# Mutating a nanobody against a universal stress protein

The surface this nanobody covers, on a universal stress protein from Flavobacteriaceae, combines short helical stretches bearing leucine and isoleucine with loops rich in serine and asparagine.

Target sequence: METKKVLIPTDFSVKSLELVRKTIEGSEKGALEIVLLHGVYLSNSITDLLFFSKTRMIKELQTDEFTEAINVLRNKYPIKLDSLHVDLITSKNKAYFMNYVEAARIDEIVVPQKDFLDFKKVKGFNTLPLFGACGIPCTYLDFEGQMEGTEMGKAQFANVFLTGIK

Starting nanobody: QVQLQESGGGLVQPGGSLRLSCAASGSISSINIRGWYRQAPGKQREQVATINIDDRTEYADSVKGRFTISRDNAKNTVYLQMNSLKPEDTAVYYCNALFWESHFRLSLSWGQGTQVTVSS

Folding the sequences together gives this model.
Amino acid sequence: METKKVLIPTDFSVKSLELVRKTIEGSEKGALEIVLLHGVYLSNSITDLLFFSKTRMIKELQTDEFTEAINVLRNKYPIKLDSLHVDLITSKNKAYFMNYVEAARIDEIVVPQKDFLDFKKVKGFNTLPLFGACGIPCTYLDFEGQMEGTEMGKAQFANVFLTGIK
Amino acid sequence: QVQLQESGGGLVQPGGSLRLSCAASGSISSINIRGWYRQAPGKQREQVATINIDDRTEYADSVKGRFTISRDNAKNTVYLQMNSLKPEDTAVYYCNALFWESHFRLSLSWGQGTQVTVSS
């Protein structure tokens, strides 16, 4: 009945969307609202920031492959996945993050295994240290050997989800 | 919305010091950058100093070594310590704050300004 809002970190890789799939498949009841979170530092120039658009930056960071993989997720889970969108945080400041999760009404945070995501590849920062200190329940996910060292393309992602490959 | 109030301006002799204060109220947890700007008569408003949420600071070349921006989070106040003041520092000083008005929009609020006059 009630939807649950889940914060899931992303590095904009197709691989990172396995966190979404596993969260959906492991969820008991109700629909999920998913926020895919990435951390970026902003310019220190107020002039530059007056023209900042979070939407534009998210579009610049999303590849066509990532976007299509999101569409695969929406198509596979039309009822369970109530919404999925990408958002940015712009500082490692703990008070800022706590205010963000409160304002966004986050119910749960998914934490992947160390090194599952590569934040530096997309010029982001590691958001994981923020998650443990904010008082929101964390769910830890581990992908034992399955996704190791492999960049997943759109076709592979769709194949995994649509065919049920284990 | 963020509301800002400056104080601490006044008349000072060359070589003197002043400390300006800028108190913030409203949606203060959403503030990303706070700054000090100044406008002398007949001139455009110029950046003096900024401090962001991560305590990174920037200064105009004309004030480096003489001015210091700082923050007191308990009072939600940003300060501009101005030392070794020169007649050229005479201006109306404004503080501002860049803040998240919504999930997707940064907005800028300004204070009303405080006069600083450096003359003998």

Numbering is sequential along each chain, and all mutations are in the nanobody. Every structure and outcome here is computed, with none tested by experiment. Each mutant is built from and compared with the working design, the best so far.

## D54G+F104L

Problem: Asp54 in CDR2 hydrogen-bonds to target Ser91, and Phe104 in CDR3 rests against target Lys54. Is D54G+F104L predicted to be better, worse or tied?

Solution: Far worse. The mutant cannot be placed reliably on the target. Losing the hydrogen bond may matter, but neither mutation is isolated.

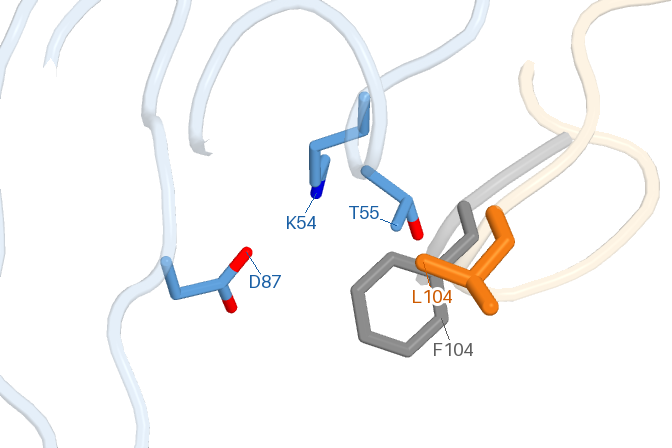
F104L beside target Lys54, Thr55 and Asp87, with the old side chain gray, the new one orange and target residues blue. In every panel, a dashed line is a polar contact in that particular model; only those that persist from model to model count as bonds in the text.

## F104T+S107G

Problem: Phe104 meets target Lys54, while Ser107, also in CDR3, makes no consistent contact. Should F104T+S107G bind more tightly or more loosely?

Solution: More loosely, by prediction. Its placement is uncertain, so contacts offer no explanation, although glycine could make the loop floppier.

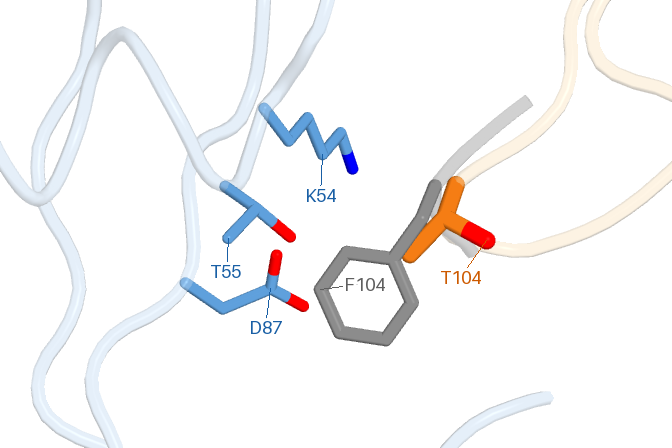
F104T with target Lys54, Thr55 and Asp87.

## L108Q

Problem: Leu108 in CDR3 lies against target Ile46 and Leu50. What is the computed verdict on L108Q?

Solution: Strongly detrimental. No dependable binding arrangement emerges. A polar amide is probably a poor partner for these hydrocarbon side chains.

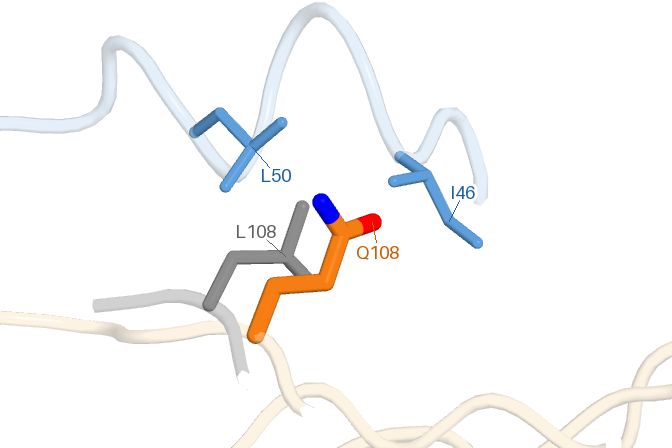
L108Q with target Ile46 and Leu50.

## L108R

Problem: Leu108 still covers target Ile46 and Leu50. How does L108R affect predicted binding?

Solution: Very negatively, again without a trustworthy complex. Burying a charge is costly, and together with the glutamine result this suggests the position needs a nonpolar side chain.

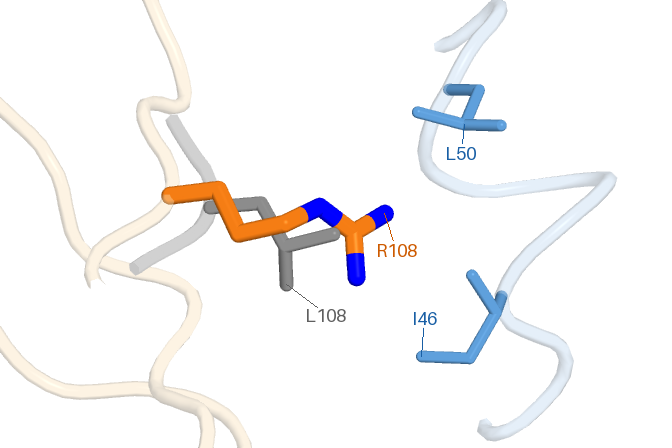
L108R with target Ile46 and Leu50.

## S29Q+L98K

Problem: Ser29 in CDR1 hydrogen-bonds to target Asn99, and Leu98 in CDR3 touches target Leu49. Does S29Q+L98K give a stronger binder, a weaker one or no change?

Solution: A much weaker predicted binder, with no settled position on the target. A charge beside target Leu49 is a plausible cause, though Gln29 may contribute.

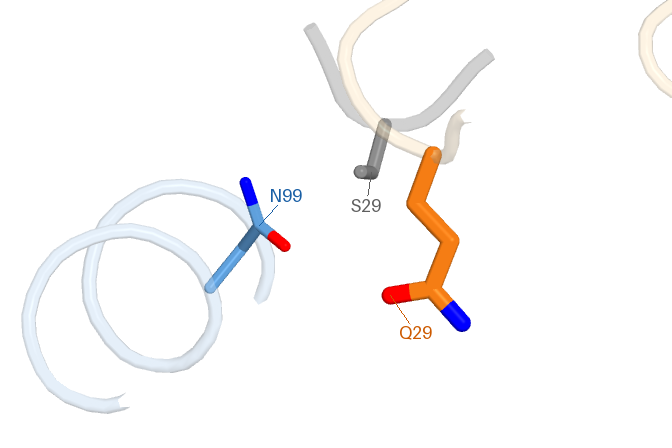
S29Q near target Asn99, with the mutant laid onto the earlier design's pose.

## I33F

Problem: Ile33 in CDR1 sits against target Asn44 and Ile46. Does I33F tend to improve or spoil binding?

Solution: It is predicted to spoil it, and the starting nanobody remains the working design. The rigid ring may suit this spot less well, but the modeled complex is too uncertain to show why.

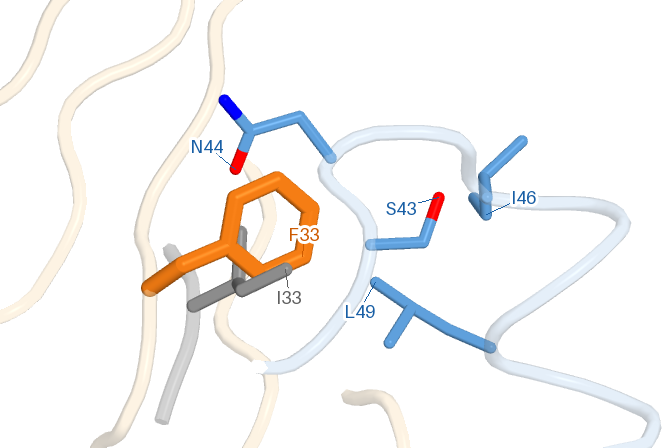
I33F with target Ser43, Asn44, Ile46 and Leu49.

## F104D

Problem: The ring of Phe104 leans on target Lys54. Is F104D predicted to be better, worse or tied?

Solution: Far better, and it becomes the working design. Asp104 hydrogen-bonds to target Ser53 and Thr55 and to the backbone of Lys54 and Thr55, including a backbone-to-backbone bond with Lys54. Nanobody His103 gives up its own backbone bond to that lysine. A short carboxylate can accept hydrogen bonds from hydroxyls and backbone amides, as phenylalanine's ring cannot, which likely explains the gain.

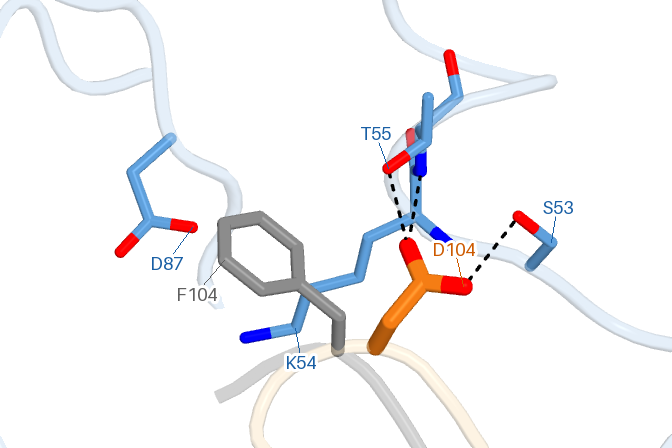
F104D with target Ser53, Lys54, Thr55 and Asp87.

## I33L+R56N

Problem: Ile33 now only grazes target Asn44, Ile46 and Leu49, and nanobody Arg56 in CDR2 brushes target Asn44. Should I33L+R56N bind more tightly or more loosely?

Solution: More tightly, by prediction, so both mutations are kept. Leu33 settles against target Leu49, while Asn56 has no lasting contact. Nanobody Leu98 also reaches target Ile46, and Trp100 reaches target Leu42. Closer nonpolar packing may be responsible, but credit belongs to the pair.

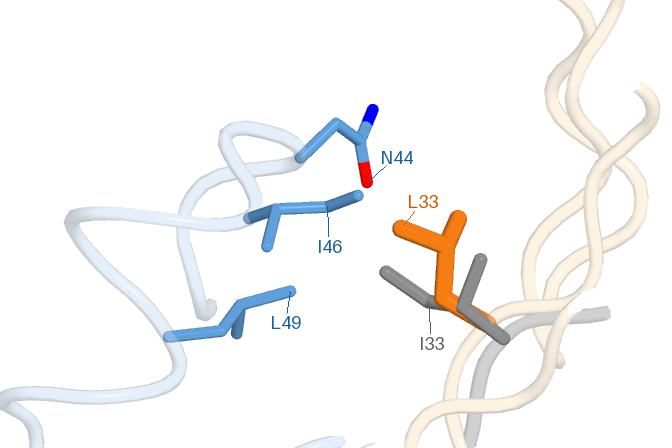
I33L with target Asn44, Ile46 and Leu49.

## N32Y+L98V

Problem: Asn32 in CDR1 skims target Leu42, Leu49 and Thr90, while Leu98 contacts target Ile46, Leu49 and Leu50. What is the computed verdict on N32Y+L98V?

Solution: Beneficial, and both join the working design. Tyr32 lies against target Leu42 and Leu49 and hydrogen-bonds to the Leu42 backbone. The smaller Val98 retains only target Leu49. Tyrosine's ring and hydroxyl seem well matched to this partly nonpolar site, though neither mutation is tested alone.

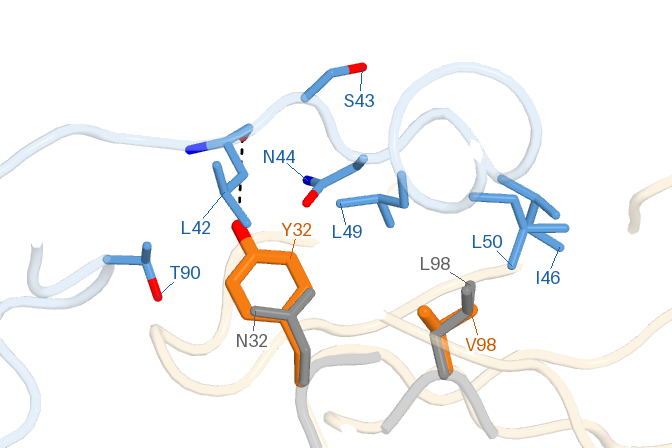
N32Y+L98V with target residues including Leu42, Ile46, Leu49, Leu50 and Thr90.

## S29V

Problem: Ser29 now has just a glancing contact with target Asn99. How does S29V affect predicted binding?

Solution: Hardly at all, so Ser29 stays. Val29 rests against target Asn99, but a nonpolar contact with this polar residue apparently adds little.

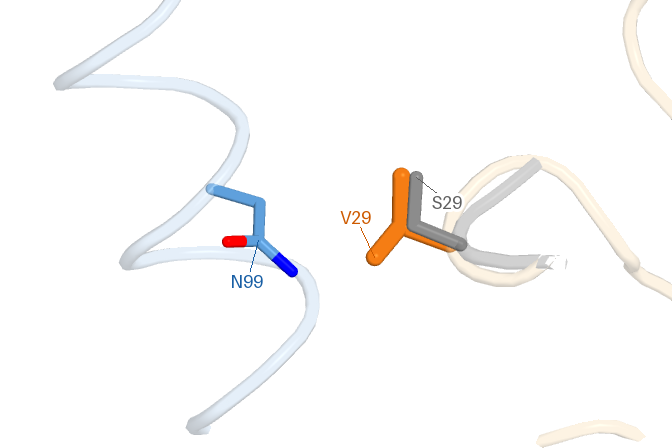
S29V with target Asn99.

## D54Y+S107L

Problem: Asp54 touches and hydrogen-bonds to target Ser91, and Ser107 grazes target Leu50. Does D54Y+S107L give a stronger binder, a weaker one or no change?

Solution: A much weaker predicted binder. Tyr54 hydrogen-bonds to the backbone of target Thr90, Ser91 and Lys92, while Leu107 still only grazes target Leu50. However, nanobody Ile53 loses its hold on target Asn93 and Tyr96, and His103 loses a hydrogen bond to target Asp87. The bulky ring may gain its contacts by disturbing others, though Leu107 could share the blame.

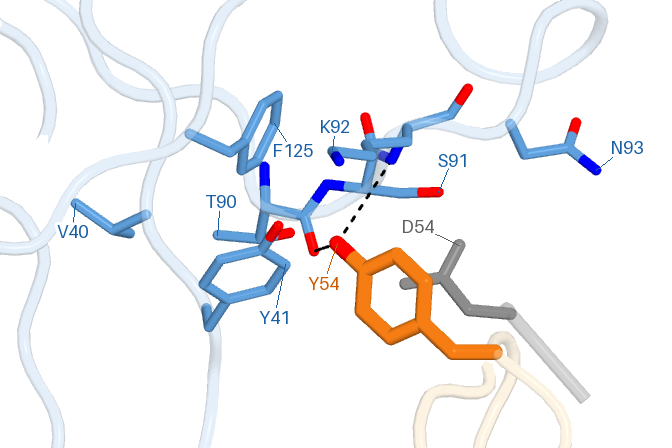
D54Y with target residues including Thr90, Ser91, Lys92 and Asn93.

## N52S+I53S

Problem: In CDR2, Asn52 hydrogen-bonds to target Asn44. Ile53 nestles against target Ser91 and Tyr96 and makes a backbone hydrogen bond with target Asn93. Does N52S+I53S tend to improve or spoil binding?

Solution: It is predicted to spoil it. Ser52 only brushes target Asn44, and Ser53 scarcely meets target Ser91 and Asn93. The serines are probably too short to replace the lost contacts.

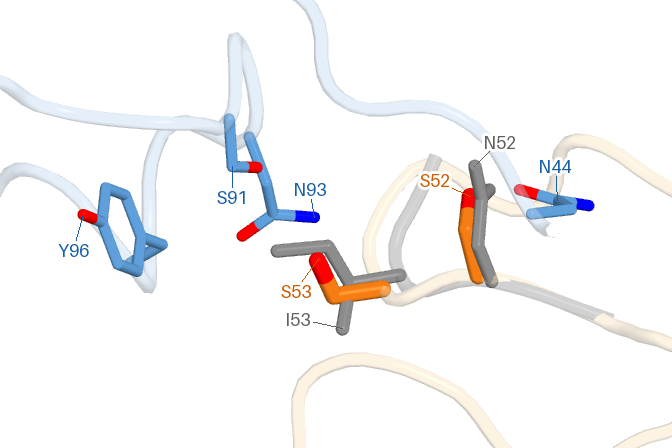
N52S+I53S with target Asn44, Ser91, Asn93 and Tyr96.

## I53N+R105L

Problem: Ile53 contacts target Ser91, Asn93 and Tyr96. Arg105 in CDR3 hydrogen-bonds to the target's Leu50 backbone and touches its Ser53, but lies near its like-charged Arg56. Is I53N+R105L predicted to be better, worse or tied?

Solution: Worse. Asn53 keeps the backbone bond with target Asn93 but loses the packing. Leu105 still touches target Ser53, without the Leu50 hydrogen bond. Together these losses seem to outweigh any relief from charge repulsion.

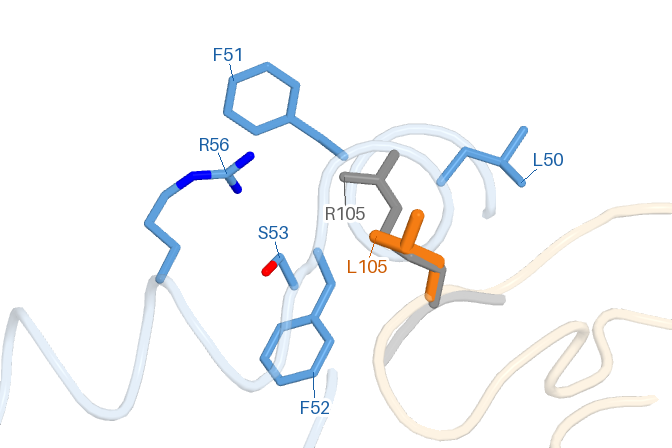
R105L with target residues including Leu50, Ser53 and Arg56.

## L33F+D104G

Problem: Leu33 rests on target Asn44 and Leu49, and Asp104 hydrogen-bonds along target Ser53, Lys54 and Thr55. Should L33F+D104G bind more tightly or more loosely?

Solution: Far more loosely, by prediction. Phe33 adds contact with target Ile46, but neighboring Tyr32 loses its bond to the target's Leu42 backbone. Gly104 retains only the backbone-to-backbone bond with target Lys54. Removing the carboxylate is a likely cause, although phenylalanine at 33 also fares worse in the earlier single mutant.

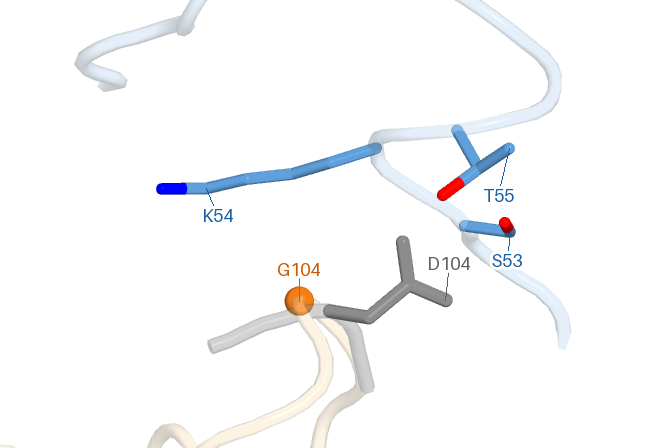
D104G with target Ser53, Lys54 and Thr55.

## N96R

Problem: Asn96, at the base of CDR3, lightly touches target Ile46. What is the computed verdict on N96R?

Solution: Detrimental. Arg96 lies against target Ile46, but nanobody Tyr37 loses contact with that residue, and Leu33 with target Leu49. The long, charged side chain seems to displace better-suited partners.

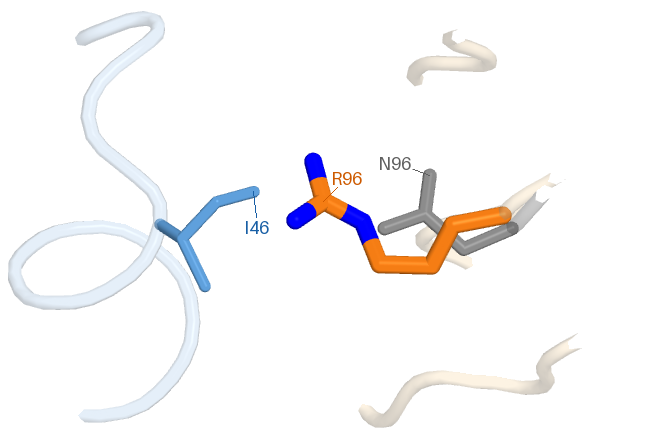
N96R with target Ile46.

## V98G

Problem: Val98 sits against target Leu49. How does V98G affect predicted binding?

Solution: Very negatively. Gly98 makes no persistent contact, and hydrogen bonds involving backbone atoms are lost from nanobody Ile53, Asp104 and Arg105. Glycine probably both leaves a gap and loosens CDR3.

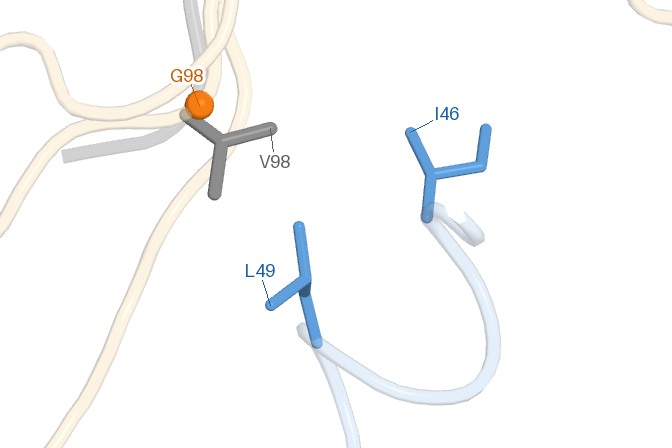
V98G with target Ile46 and Leu49.

## The resulting design

The best design overall carries N32Y+I33L+R56N+L98V+F104D. It is predicted to bind far better than the starting nanobody, and its interface is modeled with confidence.

Final sequence: QVQLQESGGGLVQPGGSLRLSCAASGSISSIYLRGWYRQAPGKQREQVATINIDDNTEYADSVKGRFTISRDNAKNTVYLQMNSLKPEDTAVYYCNAVFWESHDRLSLSWGQGTQVTVSS

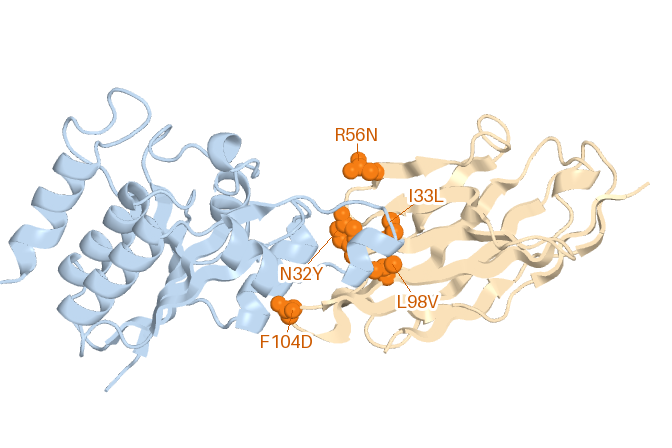
The whole final complex, with the target pale blue, the nanobody pale orange and side chains that differ from the start as orange spheres.

## What this target wants

The predictions favor nonpolar cover for target Ile46, Leu49 and Leu50, supplied by nanobody Leu33, Val98 and Leu108, with Tyr37 and Leu106 alongside. Tyr32 adds a ring and a hydrogen bond at target Leu42, and Trp100, never mutated here, spans target Leu42, Phe52, Lys54 and Thr90.

At the polar stretch from target Ser53 to Thr55, they favor a short carboxylate at nanobody position 104, the clearest gain from a single mutation. They also favor keeping Asn52, Asp54 and Arg105 for hydrogen bonds and Ile53 for packing against target Tyr96, although that evidence comes from paired mutations. Position 29 tolerates serine or valine.

The predictions argue against glutamine or arginine at 108, arginine at 96, glycine and probably lysine at 98, and phenylalanine at 33. Above all, they disfavor a side chain that gains contacts of its own while breaking those around it.